Q: The target is the type 4 pili secretin PilQ from Gammaproteobacteria, with the sequence MKQWIAALLLMLIPGVQAAKPQKVTLMVDDVPVAQVLQALDEQEKLNLVVSPDVSGTVSLHLTDVPWKQALQTVVKSAGLITRQEGNILSVHSIA

The starting minibinder is NNEHDSENTATIEVPVTVDDDGGKLRRMRIRVRADSPEAIRMGAKFIKFILRDNGAPEYEDEVDAQLERALEKLERRQQ

Predicted starting complex, target first:
């Protein structure tokens, strides 16, 4: 029986899956890091919670990265950590 | 190099000056470049979210104008 083959073919059809990951080159200069994180959450619907201890601005330049990777890079570049709590992704200062 | 500005990409860039608490001026810059209409729409939405947080509605009109030009460029490639 070729049930797995039929499912695989459906997953390979362009247009059903949006042909490829949406990549972006993003530059932010002196933008509040909480605002950047919240704007990325609006794009990816990540159920993001930004802790009140997150403060400051970020300046970074990302080339050809998926929007989800941009979040992780902003977090690391700002010296923050993430914690997955079920369906909620929270961001905290390392402090 | 520093600019990956190919025929297959489009860019939205906004230098923003906002009034911080107490009347200080603060300068930000946000630039997004992408190679598809969906990705550049996400970029415009990203920029406008930050602009709204800063009470800068006149910059939203500029973002929308740049978005429309970017979409025209990218859709020409698709046709």
């Amino acid at each position: 029986m070729k049930q797995w083959i039929a499912a695989l073919l459906l997953m390979l059809i362009p247009g059903v899956q949006a042909a490829k990951p949406q990549k972006v080159t993003l530059m932010v200069d002196d933008v509040p890091v909480a605002q950047v994180l919240q704007a990325l959450d609006e794009q990816e619907k990540l159920n993001l919670v930004v802790s009140p201890d997150v403060s400051g601005t970020v300046s970074l330049h990302l080339t050809d990265v998926p929007w989800k990777q941009a979040l992780q890079t902003v977090v690391k570049s700002a010296g923050l950590i993430t914690r997955q709590e079920g369906n909620i992704l929270s961001v905290h200062s390392i402090a | 190099n520093n600019e990956h500005d190919s025929e297959n990409t489009a860019t939205i860039e906004v230098p923003v000056t906002v009034d911080d608490d107490g009347g200080k001026l603060r300068r930000m810059r946000i630039r997004v470049r992408a190679d598809s209409p969906e990705a550049i729409r996400m970029g415009a939405k990203f920029i406008k979210f930050i602009l709204r947080d800063n009470g800068a509605p006149e910059y939203e009109d500029e973002v929308d104008a740049q978005l429309e030009r970017a979409l025209e460029k990218l859709e020409r490639r698709q046709q």

A: Every structure and outcome here is a computed prediction, with nothing measured in a lab.

Q: The binder's Phe49, on its first helix, rests against the target's Gln38, Ala39 and Glu42. Is the binder improved by F49Y?

A: It appears not; predicted binding is essentially unchanged. Tyrosine meets the same residues, and its hydroxyl seems to add nothing. The starting sequence remains the working design.

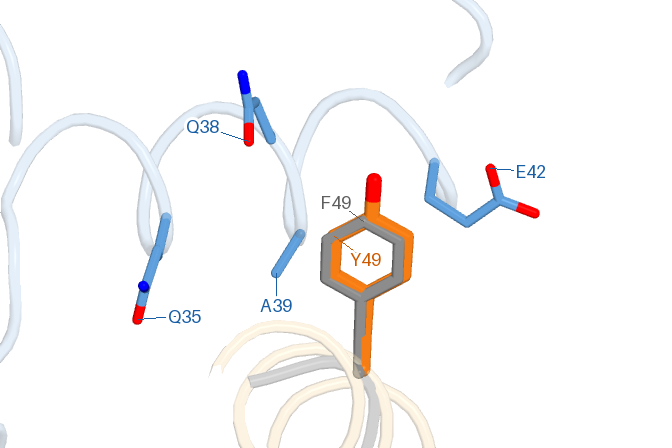
F49Y beside target Gln38, Ala39 and Glu42, with the old side chain gray, the new one orange and the target's residues blue. These views use one predicted model apiece and draw its polar contacts as dashes; the discussion ignores those that don't recur across predictions.

Q: On that helix, Glu38 touches the target's Gln22, and Asp53 its Gln35. Does E38L/D53K impair binding?

A: No, it is predicted to improve binding, and this becomes the working design. Both new residues keep the same partners. Shedding negative charge may suit a target surface rich in acidic residues, but neither mutation can be credited separately.

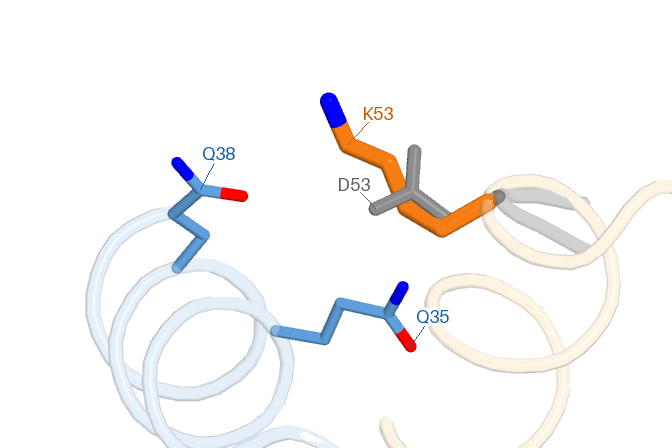
D53K with target Gln35 and Gln38.

Q: The binder's loop residue Ser36 hydrogen-bonds to target Gln22, while Phe49 lies against the target's helix. Would an S36T/F49R variant beat the working design?

A: Probably not; it is expected to fall far short, with no reliable bound arrangement. Losing the aromatic ring is a plausible cause, though threonine could also disturb the loop.

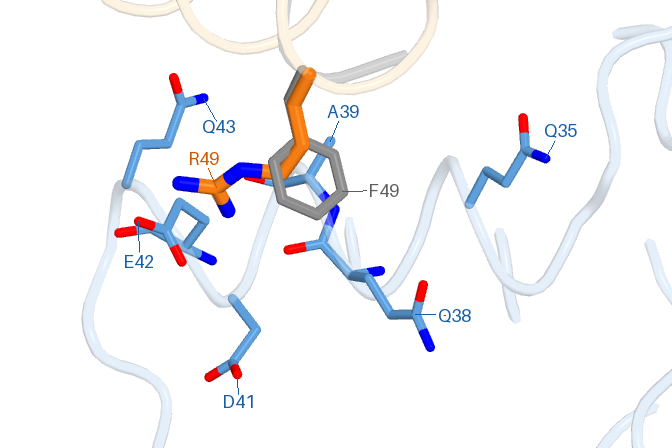
F49R, overlaid on the earlier design's pose, near target Gln38, Ala39 and Glu42.

Q: Arg33, on the binder's second strand, pairs backbone to backbone with target Thr25 and leans against it. Does R33Y make the binder less effective?

A: Yes, less effective in the prediction. Tyrosine keeps both interactions, while the binder's Ala39 loses a backbone hydrogen bond to target Gln22. The rigid ring may shift the fit, but the contacts give no firm explanation.

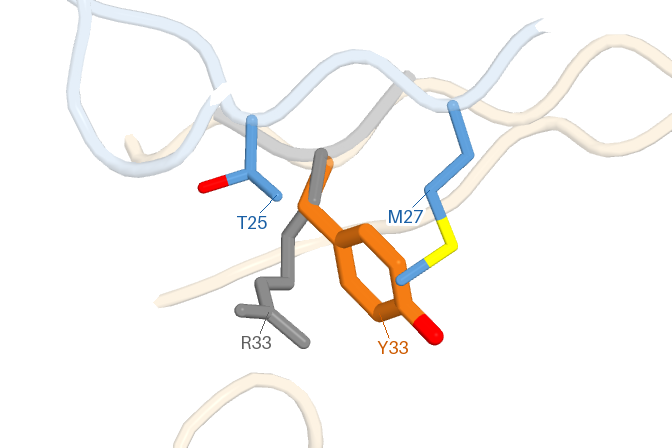
R33Y with target Thr25 and Met27.

Q: Met28, on the same strand, sits against target Val31. Is the binder improved by M28R?

A: It appears not; predicted binding worsens greatly. Arginine turns toward the target's Asp29 and Asp30, hydrogen-bonding to the Asp29 backbone. The binder's Arg29, Arg33 and Ile50 also lose packing against target Met27, Thr25 and Ala39, respectively. Giving up the nonpolar contact with valine seems to loosen the wider interface.

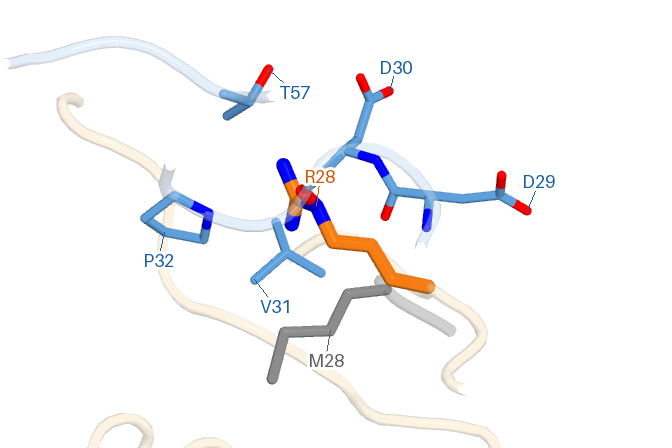
M28R with target Asp29, Asp30 and Val31.

Q: The binder's Met42, in the first helix, contacts target Gln43 and Trp67. Does M42R impair binding?

A: No; predicted binding is left intact, but the mutation is not kept. Arginine still meets Trp67, hydrogen-bonds to Gln43 and forms a salt bridge with target Glu44. The binder's Ser36 and Ala39 lose their hydrogen bonds to target Gln22, so gains and losses may cancel.

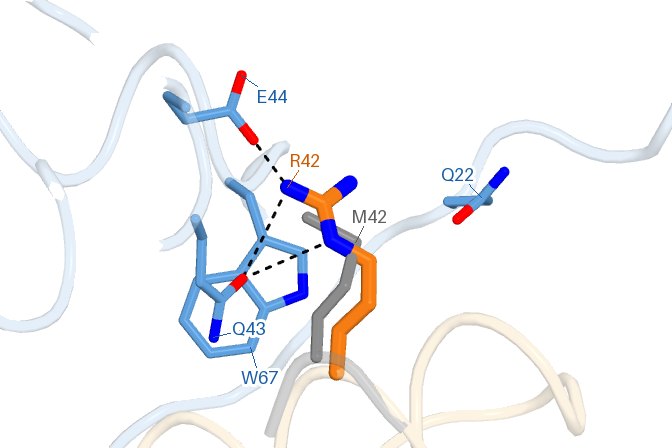
M42R among target Gln22, Gln43, Glu44 and Trp67.

Q: The binder's Ile30 only grazes the target's strand around Leu26 to Val31, while Ile50 nestles against target Val31, Gln35, Val36 and Ala39. Would I30A/I50L beat the working design?

A: Probably not; it is predicted to fall short. Leucine no longer reaches Val36 or Ala39, and alanine just brushes Met27 and Val28. A new contact between binder Arg26 and target Asp30 does not compensate. The nonpolar core is probably less well filled, through either mutation or both.

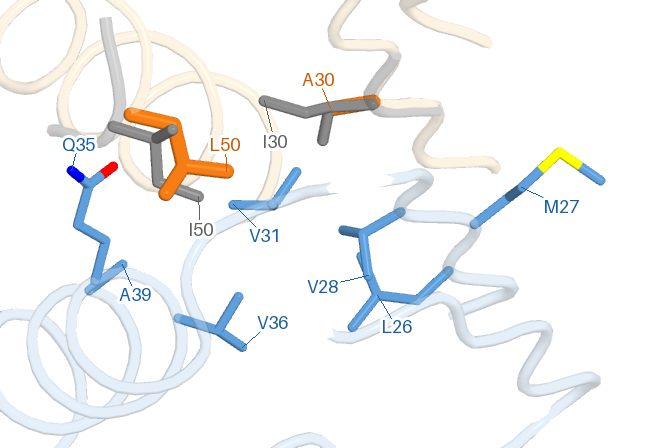
I30A/I50L with target Leu26, Val28, Val31, Val36 and Ala39.

Q: On the binder's strand, Met28 contacts target Val31, and Val32 contacts target Val24. Does M28I/V32L make the binder less effective?

A: Yes, the prediction is for weaker binding. Leucine extends its contacts to target Leu26 and Trp67, but isoleucine hardly reaches Val31. As with M28R, losing methionine's contact could be responsible, although the larger leucine might crowd the interface.

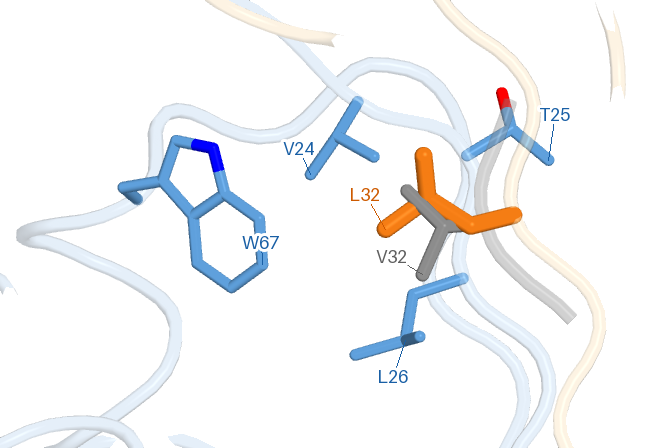
V32L with target Val24, Leu26 and Trp67.

Q: The binder's Ser36 hydrogen-bonds to target Gln22, which Leu38 also touches. Is the binder improved by S36Q/L38H?

A: It appears not; computed binding stays level, and the pair is set aside. Histidine stays against Gln22, while glutamine moves to target Lys20. The hydrogen bonds to Gln22 from binder positions 36 and 39 both disappear, suggesting that this edge is forgiving.

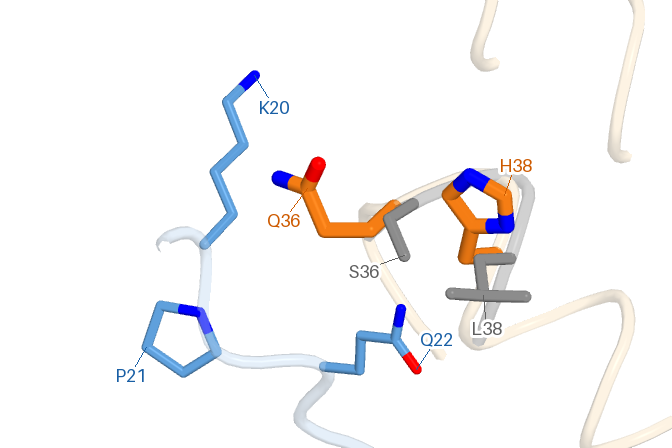
S36Q/L38H with target Lys20, Pro21 and Gln22.

Q: The binder's Arg27 only skims target Asp29 and Asp30, and Arg33 pairs with target Thr25. Does R27E/R33Q impair binding?

A: No; binding is expected to hold steady, and the working design stands. Glutamate remains peripheral, and binder Arg26 gains a salt bridge with Asp30. Glutamine keeps the backbone bond to Thr25 but loses the packing. Position 33 therefore seems not to require arginine, though tyrosine suits it poorly.

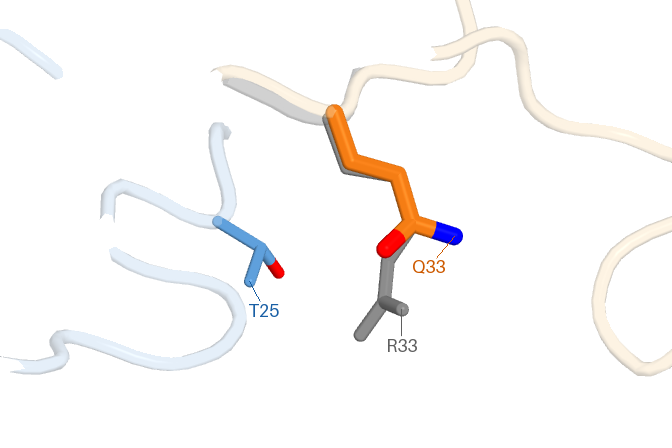
R33Q with target Thr25.

Q: The binder's Ile50 occupies the patch formed by target Val31, Gln35, Val36 and Ala39. Would I50R beat the working design?

A: Probably not; it is predicted to fall far behind, and no dependable complex emerges. A long, charged side chain is likely too costly to bury against this mostly nonpolar patch.

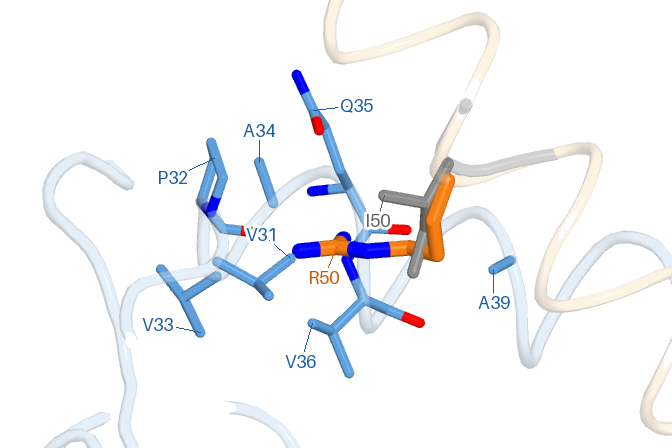
I50R, overlaid on the earlier design's pose, with target Val31, Gln35, Val36 and Ala39.

Q: The binder's Phe46 reaches from the first helix to target Leu26, Val28, Val36, Ala39, Leu40 and Trp67. Does F46S make the binder less effective?

A: Yes, far less effective by prediction, with the binder's placement now uncertain. Small, polar serine would presumably leave the hydrophobic pocket between the target's strand and helix empty.

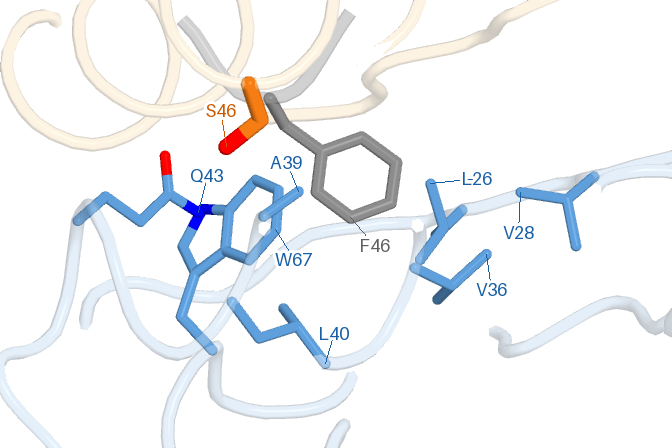
F46S, overlaid on the earlier design's pose, with target Leu26, Val28, Val36, Leu40 and Trp67.

Q: The binder's Ala39, early in the first helix, makes a backbone hydrogen bond to target Gln22. Is the binder improved by A39S?

A: It appears so; predicted binding strengthens, and this becomes the working design. Serine keeps that bond and adds hydrogen bonds to the target's Lys23 backbone and to Trp67. Its hydroxyl seems to satisfy nearby polar groups while adding little bulk.

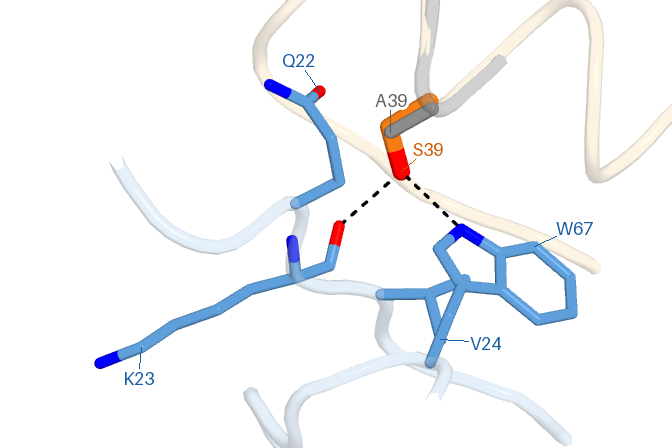
A39S with target Gln22, Lys23, Val24 and Trp67.

Q: The binder's Phe49 still lies against target Gln38, Ala39 and Glu42, while Pro57, in the second helix, has no lasting target contact. Does F49Y/P57D impair binding?

A: No; modelled binding is about the same, and neither mutation is carried forward. Tyrosine preserves the ring's contacts, and aspartate makes no persistent ones, which likely explains the tie.

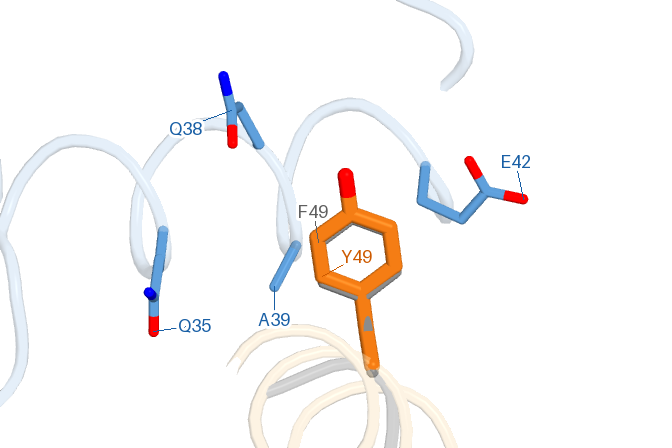
F49Y with target Gln35, Gln38, Ala39 and Glu42.

Q: Would F49Y alone, at that same site on the target's helix, beat the working design now that it contains Ser39?

A: Probably not; they are predicted to be even, so phenylalanine stays. The contacts again match, suggesting that either ring serves.

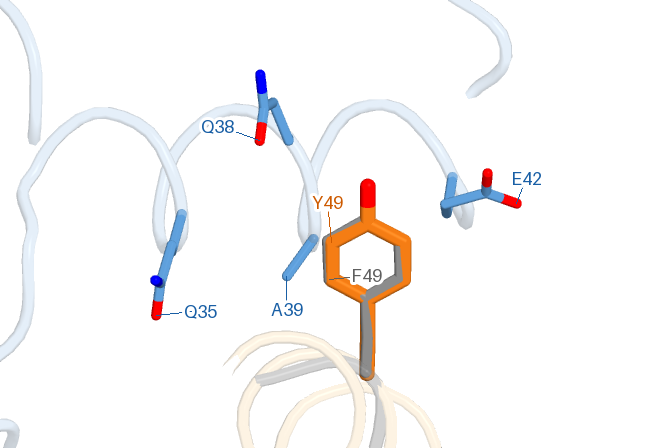
F49Y beside target Gln38, Ala39 and Glu42.

Q: The binder's Phe46 fills the pocket lined by target Leu26, Val36, Leu40 and their neighbors, and Asn54 hydrogen-bonds to target Gln35. Does F46W/N54L make the binder less effective?

A: Yes, predicted binding drops sharply, and no trustworthy docked structure results. Tryptophan may be too large for the pocket, and leucine cannot form asparagine's side-chain hydrogen bonds. Either could be responsible.

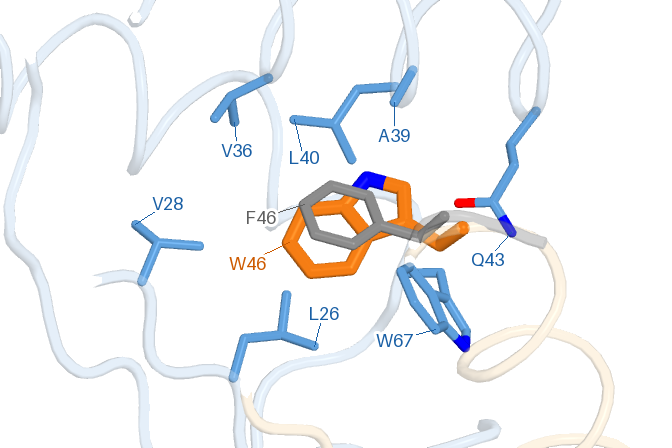
F46W, overlaid on the earlier design's pose, with target Leu26, Val28, Val36, Leu40 and Trp67.

Q: Which design is best overall?

A: The one carrying E38L/A39S/D53K, which has a confidently modelled interface and is predicted to bind better than the start. Its sequence is NNEHDSENTATIEVPVTVDDDGGKLRRMRIRVRADSPLSIRMGAKFIKFILRKNGAPEYEDEVDAQLERALEKLERRQQ

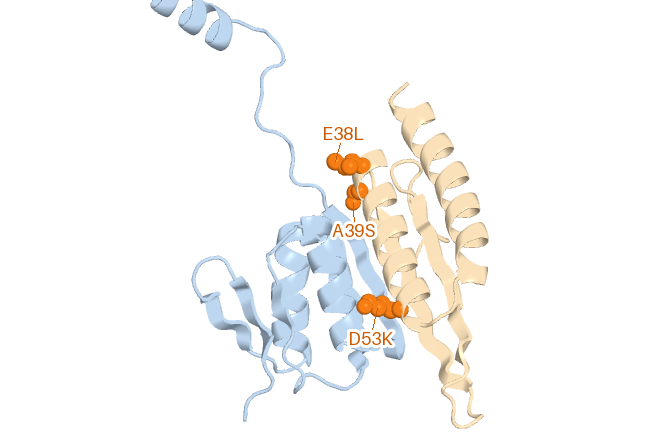
The final complex, with the target pale blue, the binder pale orange and the side chains that differ from the start as orange spheres.

Q: What does this target want from a binder?

A: The predictions favor a strand that pairs through binder residues 29, 31 and 33 with the target's Asp29, Met27 and Thr25, beside a helix that fills the neighboring hydrophobic groove. In the binder, they favor phenylalanine at 46, isoleucine at 50 and methionine at 28 for nonpolar packing, and phenylalanine or tyrosine at 49.

Around that core, they favor serine at binder position 39 for its hydrogen bonds, and Leu38 with Lys53 as a pair. Binder Asn54 is worth keeping for its bond to target Gln35, though it is never varied alone. Positions 27, 36, 42 and 57 appear more tolerant.

They disfavor arginine at binder positions 28 and 50, serine at 46 and tyrosine at 33. Paired mutations also cast doubt on arginine at 49, tryptophan at 46 and reshaping the aliphatic side chains at 28, 30, 32 and 50.